Replacing residues in a nanobody against a thioester hydrolase

The target is a YbgC/YbaW family acyl-CoA thioester hydrolase from Simonsiella muelleri.

Target sequence: MSHSIYIHNFHLDGYGHVNNARYLEFLEQARWHYFQQLNMSEILRQIQLVVVHLDIQYRQAIECDETILIDTHILSAQSRRLMLQQIIRLSGSLKIAAQANVTLMPTQNGKTFRLPETVLQKFNQLISQEK

Starting nanobody, numbered sequentially along the chain: QVQLVESGGGLVQAGGSLRLSCAASGSISRFNYVGWYRQAPGKQRELVAVILSDGNTKYADSVEGRSTISSDNAKNTVYLQLSSLKPEDTAVYYCNAIRIRGSPSGETYDYWGQGTQVTVSS

Computed backbone of the complex, before any changes:
Amino acid sequence: MSHSIYIHNFHLDGYGHVNNARYLEFLEQARWHYFQQLNMSEILRQIQLVVVHLDIQYRQAIECDETILIDTHILSAQSRRLMLQQIIRLSGSLKIAAQANVTLMPTQNGKTFRLPETVLQKFNQLISQEK
Amino acid sequence: QVQLVESGGGLVQAGGSLRLSCAASGSISRFNYVGWYRQAPGKQRELVAVILSDGNTKYADSVEGRSTISSDNAKNTVYLQLSSLKPEDTAVYYCNAIRIRGSPSGETYDYWGQGTQVTVSS
């Protein structure tokens, strides 16, 4: 499920390109959009998914007045570990601007938390459908 | 392996219309993006239009308002309707499909058709 973001002047650094830290914010916005489209926003507001690892490759600069498209996929899902892949593309060319692997840990009250079986079953269904 | 076959190109007078078709050998609903590129002689290949898996569409500025991309998932076919054609629309038009596979390396798969020639006479 793709998420679209328009790039404004305030996203740019002093060289006229999107600041590298902004990419992480775009990825987070896309993760919330992805789970909203799966009708899981309410459950995931009760279970805090904390990013514990992020590996990102920057391939092309993003400029003002561009629109980016972010695709999110679940790579694996375990009771205490969720791994996602996210890919940012420029909408005008569909070239990859960045790609990332994001590891999330479900927590509650600062401690690790087991994802409910129903949530795990849904995630595993999505993984199977995307193969 | 998915194969893409374009059709519908040809010679048309300026102001005319064409409908390009891209037939896929497999289900097009599995692709994240299906779209059309074009390449005029001596120029770089450029995106013309794309339809996303959720049905949203994007168009290059040069064809905005003069083109419509649509899909028929039952027929595994994507269409590009071009109208008010201009000589600068003369190019080889290529169908492209992109599938993103969930892997840690971030692999994507690009599939291309052979192209169909569109020639717009003045």

Every structure here, and every gain or loss in binding, is computed rather than measured.

1. Q: Would you expect V50I to loosen the nanobody's hold on the target? A: Yes, the predicted hold loosens. Val50 in CDR2 rests on target Leu94, whereas the larger isoleucine only grazes target Leu69. Binder Tyr33 and Tyr37 lose their hydrogen bonds while Asn32 gains some, suggesting that the extra bulk shifts the fit. The starting design remains the baseline, which changes only when a variant beats it.

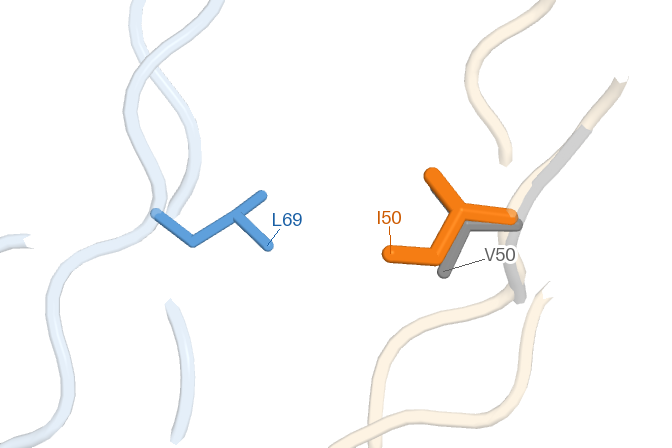
V50I near target Leu69, with the old binder laid onto the new pose, the old side chain gray, the new one orange and target residues blue. In every panel, a dashed line is a polar contact in that particular model; the text counts only contacts that most of the models share.

2. Q: Is R101S positive, negative or null for affinity? A: Strongly negative, most likely. Arg101 in CDR3 only brushes target Gln85, yet with serine no reliable complex emerges. The contacts do not explain the loss.

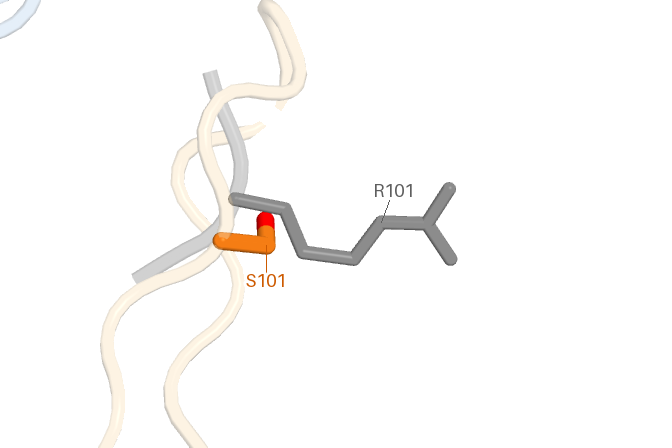
R101S, with no target residue close enough to draw.

3. Q: Should R30K/Y33W go into affinity maturation? A: No, it seems to undermine predicted binding badly. In CDR1, Arg30 hydrogen-bonds to the backbone of target Lys131. Tyr33 bonds to target Ser2 and Asp71 and lies against Leu69, Asp71, Arg89 and Leu94. The variant has no dependable binding position, and either replacement could be responsible.

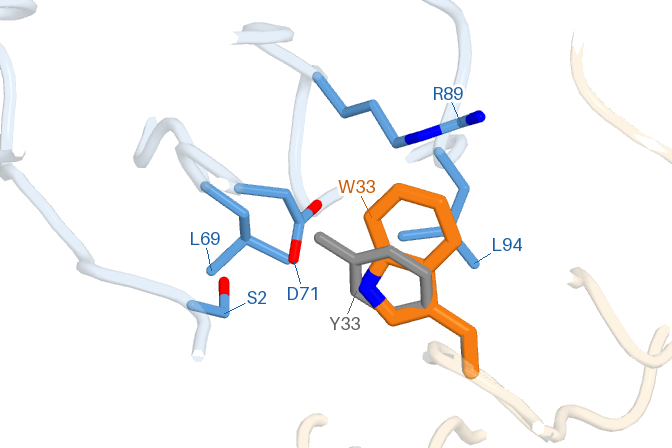
Y33W laid onto the earlier pose, with target Ser2, Leu69, Asp71, Arg89 and Leu94.

4. Q: Does the K58Y variant retain less affinity than the baseline? A: No, it is predicted to hold more. Lys58 in CDR2 skims target Ser4, Thr67 and Leu69. Tyrosine settles against Leu69 and Ser91, where a broad ring probably covers the surface better than a flexible, charged chain. In CDR3, Gly106 gains a backbone hydrogen bond to target Gln85, though Pro104 loses one and Ile98 packs less closely. This becomes the baseline.

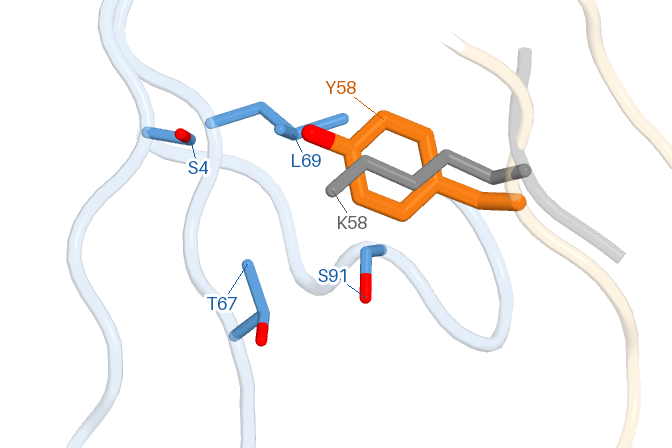
K58Y with target Ser4, Thr67, Leu69 and Ser91.

5. Q: Does Y33F/S103R weaken or strengthen the grip? A: It greatly weakens the modelled grip. Phenylalanine lacks the hydroxyl that binder Tyr33 offers target Ser2 and Asp71, while arginine adds bulk and charge where CDR3's Ser103 just reaches target Leu75. No convincing complex forms, and the two effects cannot be separated.

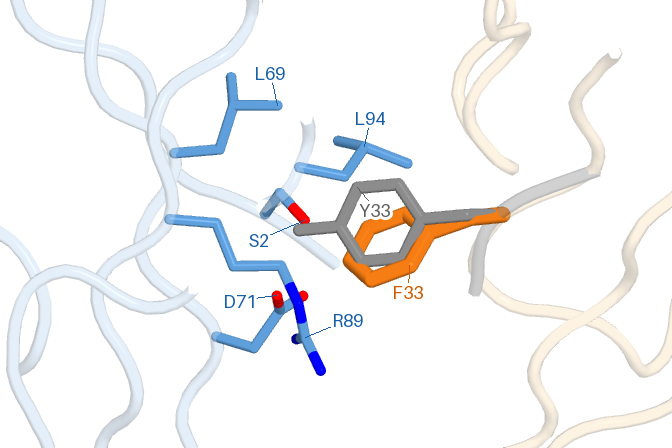
Y33F laid onto the earlier pose, with target Ser2, Leu69, Asp71, Arg89 and Leu94.

6. Q: Does S103Y improve affinity? A: No, predicted affinity is about steady. The binder trades serine's faint contact with target Leu75 for a ring against Ile127 and Lys131. There seems to be room here but little to gain, so the baseline keeps serine.

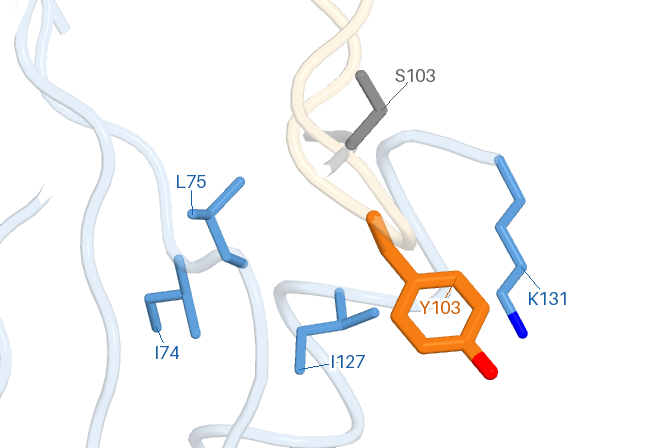
S103Y with target Ile74, Leu75, Ile127 and Lys131, the old binder laid onto the new pose.

7. Q: Would you expect R99Y to loosen the hold? A: Yes, the computed hold loosens sharply. Arg99 in CDR3 lies loosely beside target Gln129, Glu130 and Lys131. Tyrosine makes a hydrogen bond to the Glu130 backbone, so contacts alone do not explain the drop. Perhaps a positive charge suits Glu130 and the nearby chain end.

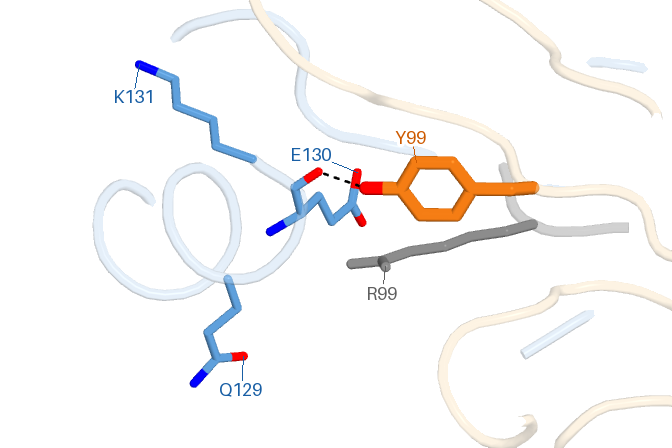
R99Y with target Gln129, Glu130 and Lys131.

8. Q: How does V50Y/G106N rate for affinity? A: Very negative, by prediction, with no trustworthy pose. Tyrosine may crowd binder position 50 against target Leu94, while asparagine could restrict the Gly106 backbone that bonds to target Gln85. Neither is tested alone.

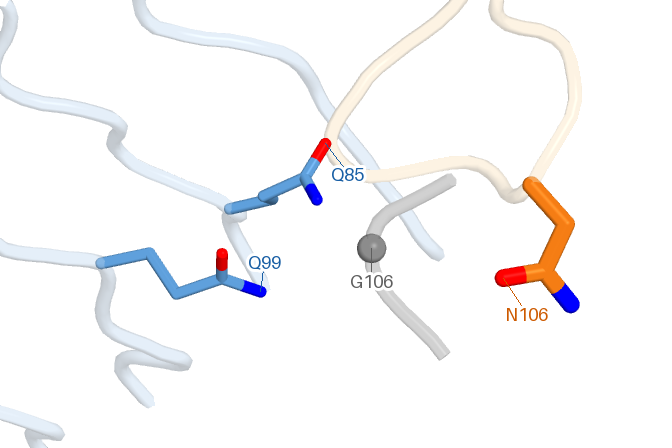
G106N laid onto the earlier pose, with target Gln85 and Gln99.

9. Q: Does Y33L belong in the maturation round? A: No, expected binding falls steeply, and the nanobody finds no clear placement. Leucine is hydrophobic but cannot hydrogen-bond to target Ser2 or Asp71 through its side chain, and it has no flat ring for Leu69, Arg89 and Leu94. This lone replacement suggests that binder Tyr33 is an anchor.

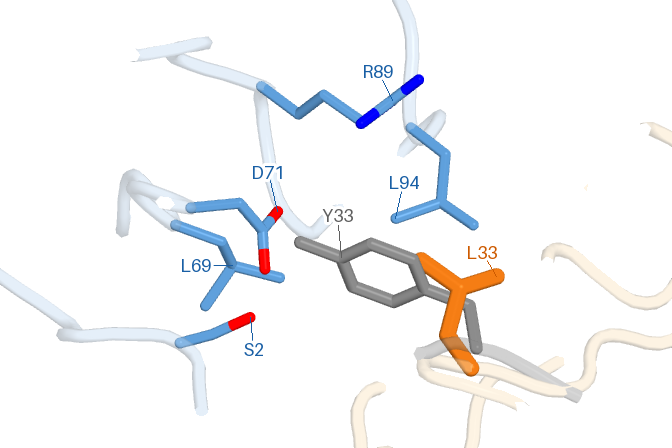
Y33L laid onto the earlier pose, with target Ser2, Leu69, Asp71, Arg89 and Leu94.

10. Q: Does the I98Y variant retain less affinity than the baseline? A: Yes, far less is predicted. Ile98 in CDR3 now touches target Arg89 and Leu94 only lightly, but tyrosine leaves the binding position uncertain. Isoleucine's particular shape may support the loop.

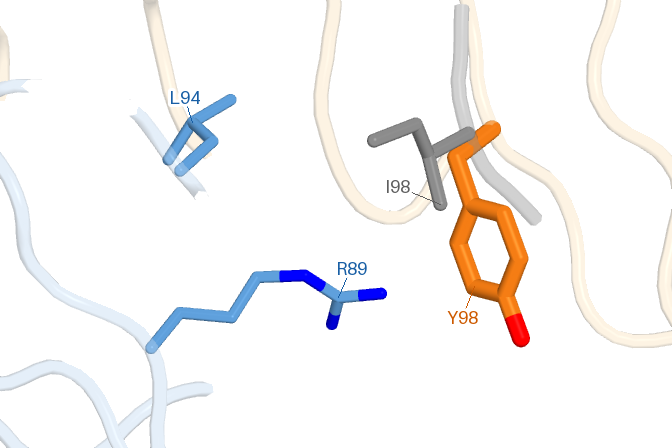
I98Y laid onto the earlier pose, with target Arg89 and Leu94.

11. Q: Does P104T weaken or strengthen the grip? A: It weakens the predicted grip severely, leaving no well-defined complex. Pro104 in CDR3 makes scant contact with target Leu75, so its value may lie in stiffening the loop, which threonine does less well.

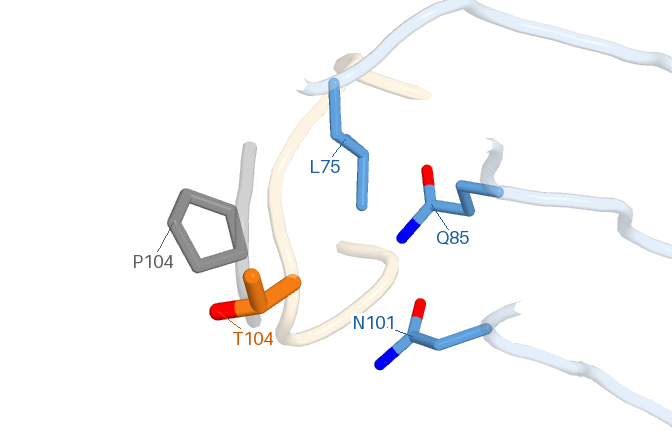
P104T with target Leu75, Gln85 and Asn101.

12. Q: Does N56R improve affinity? A: Yes, modelled affinity improves. Asn56 in CDR2 has no lasting contact with the target. Arginine hydrogen-bonds to target Ser4 and the backbone of Ser2, probably because its longer chain spans a gap that asparagine cannot. Arg56 joins Tyr58 in the baseline.

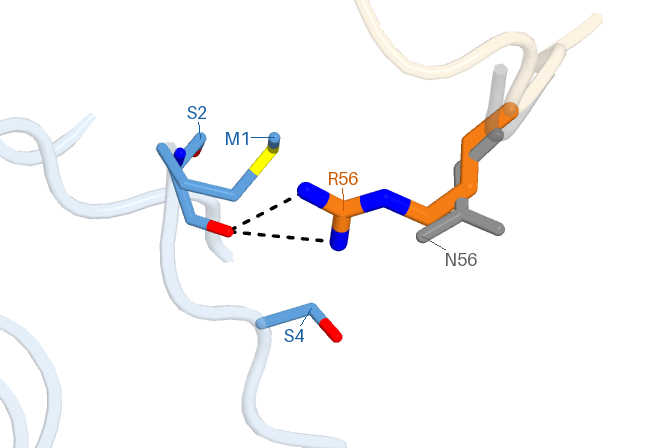
N56R with target Met1, Ser2 and Ser4.

13. Q: Would you expect I98L to loosen the hold? A: Yes, it is predicted to loosen drastically. Binder Ile98 only grazes target Arg89 and Leu94, yet even same-sized leucine yields no reliable pose. Taken with the tyrosine result, this hints that branching next to the backbone matters more than size.

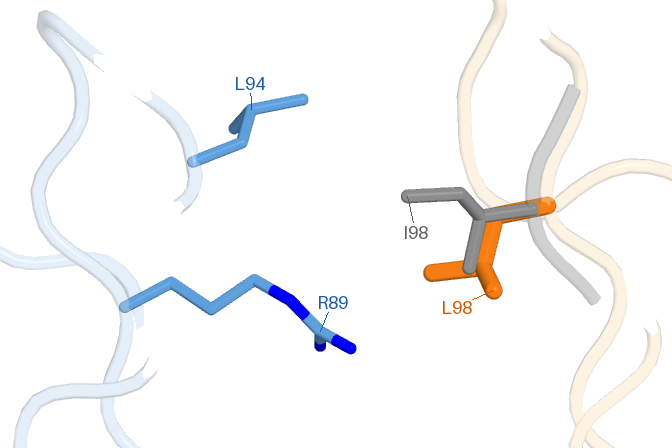
I98L laid onto the earlier pose, with target Arg89 and Leu94.

14. Q: Is N32D/T108E positive, negative or null for affinity? A: Positive, most likely. Thr108 in CDR3 skims target Ile87 and Arg89, whereas glutamate forms a salt bridge with Arg89. In CDR1, Asn32 brushes target Asp71 and His73, and aspartate puts a like charge beside Asp71, normally a liability. Binder Ser105 gains a backbone hydrogen bond to target Gln99, and Tyr33 loses its bond to target Ser2. Both replacements enter the baseline, though this variant cannot divide the credit.

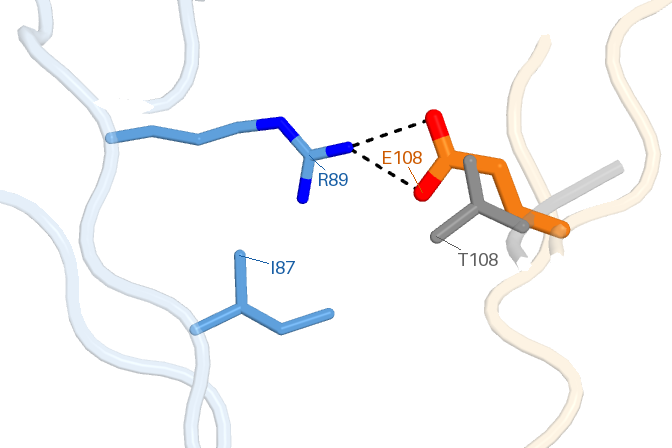
T108E with target Ile87 and Arg89.

15. Q: Should R56Y/E108D go into affinity maturation? A: No, computed binding suffers heavily, with no credible placement. Tyrosine may not reproduce binder Arg56's bond to the target Ser2 backbone, and aspartate may be too short to bridge to target Arg89. Either could account for the loss.

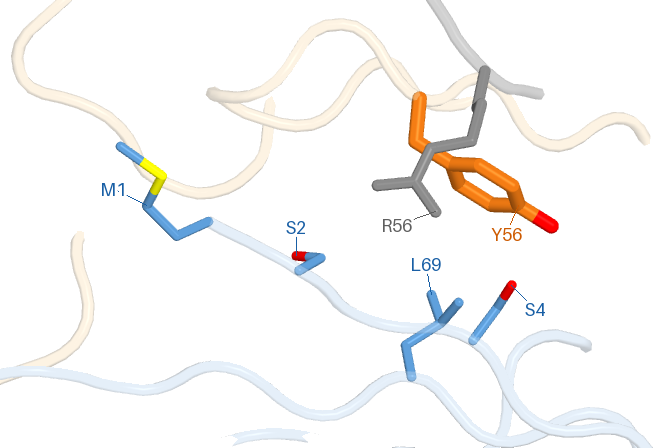
R56Y with target Met1, Ser2, Ser4 and Leu69.

16. Q: Does the R99D/G106S variant retain less affinity than the baseline? A: Yes, it is expected to retain much less, and its pose is unresolved. Binder Arg99 now bonds to the backbones of target Glu130 and Lys131, and aspartate reverses its charge. Serine may constrain the loop where Gly106 passes target Gln85 and Gln99. The blame cannot be assigned to one.

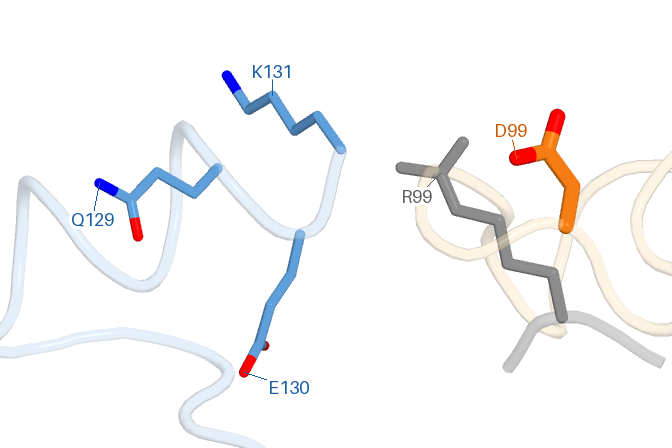
R99D laid onto the earlier pose, with target Gln129, Glu130 and Lys131.

17. Q: Does L52Y weaken or strengthen the grip? A: The predicted grip is far weaker, with no settled complex. Leu52 in CDR2 makes only glancing contact with target Ser2. A larger ring might not fit, but the contacts offer no firm explanation.

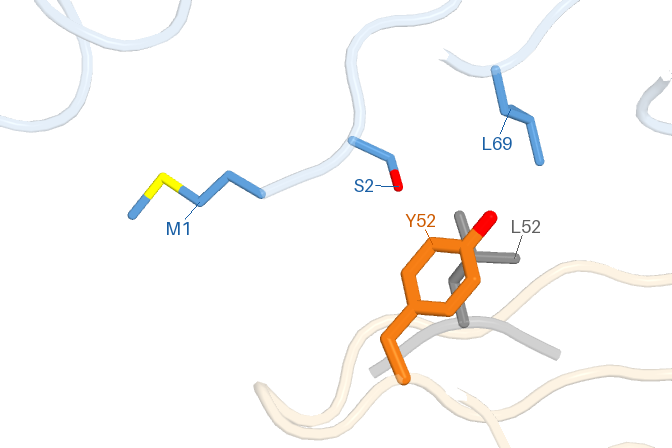
L52Y with target Met1, Ser2 and Leu69.

18. Q: Does E108T improve affinity? A: No, predicted affinity drops. Restoring threonine removes the salt bridge to target Arg89, leaving a faint touch on Ile87. Binder Pro104 loses its packing against target Leu75, although Tyr33 regains its bond to target Ser2. Because Asp32 stays, this variant isolates Glu108 as helpful, probably through its charge, and the baseline keeps it.

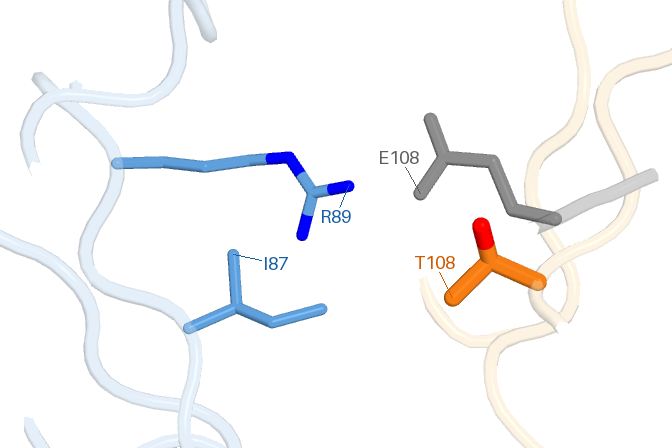
E108T with target Ile87 and Arg89.

The best design overall carries N32D/N56R/K58Y/T108E. It is predicted to bind far better than the start, with a confidently modelled interface.

Final sequence: QVQLVESGGGLVQAGGSLRLSCAASGSISRFDYVGWYRQAPGKQRELVAVILSDGRTYYADSVEGRSTISSDNAKNTVYLQLSSLKPEDTAVYYCNAIRIRGSPSGEEYDYWGQGTQVTVSS

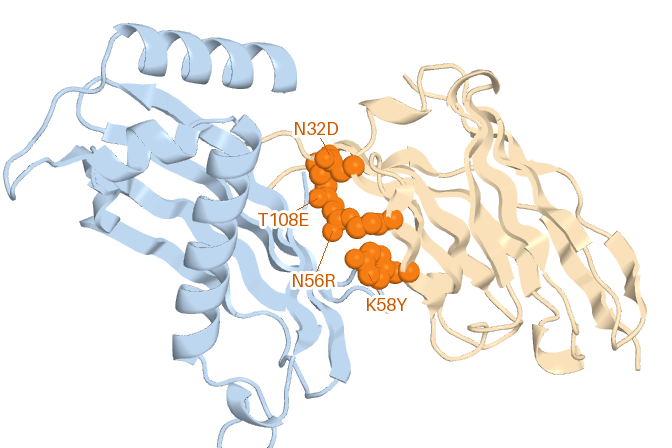
The whole final complex, with the target pale blue, the binder pale orange and the side chains that differ from the start as orange spheres.

What does this target want from a binder? The predictions favor a tyrosine at binder position 33, bonding to target Asp71 and lying against Leu69, Arg89 and Leu94. Around it, compact Val50 and framework Leu47 meet target Leu94, aromatic Tyr58 covers target Leu69 and Ser91, and Ile100 rests on target Asp71 and His73.

They also favor long, charged side chains: binder Arg56 for the target Ser2 backbone, Arg99 for the backbones of target Glu130 and Lys131, and Glu108 for target Arg89. Binder residues 103 to 105 add backbone hydrogen bonds to target Gln85, Asn101 and Gln99. Asp32 is carried along without evidence that it helps by itself.

The same predictions argue against adding bulk at binder positions 50 and 52, and against replacing Ile98, Arg101 or Pro104, however modest their contacts look. Position 103 tolerates a tyrosine, but with no clear predicted gain.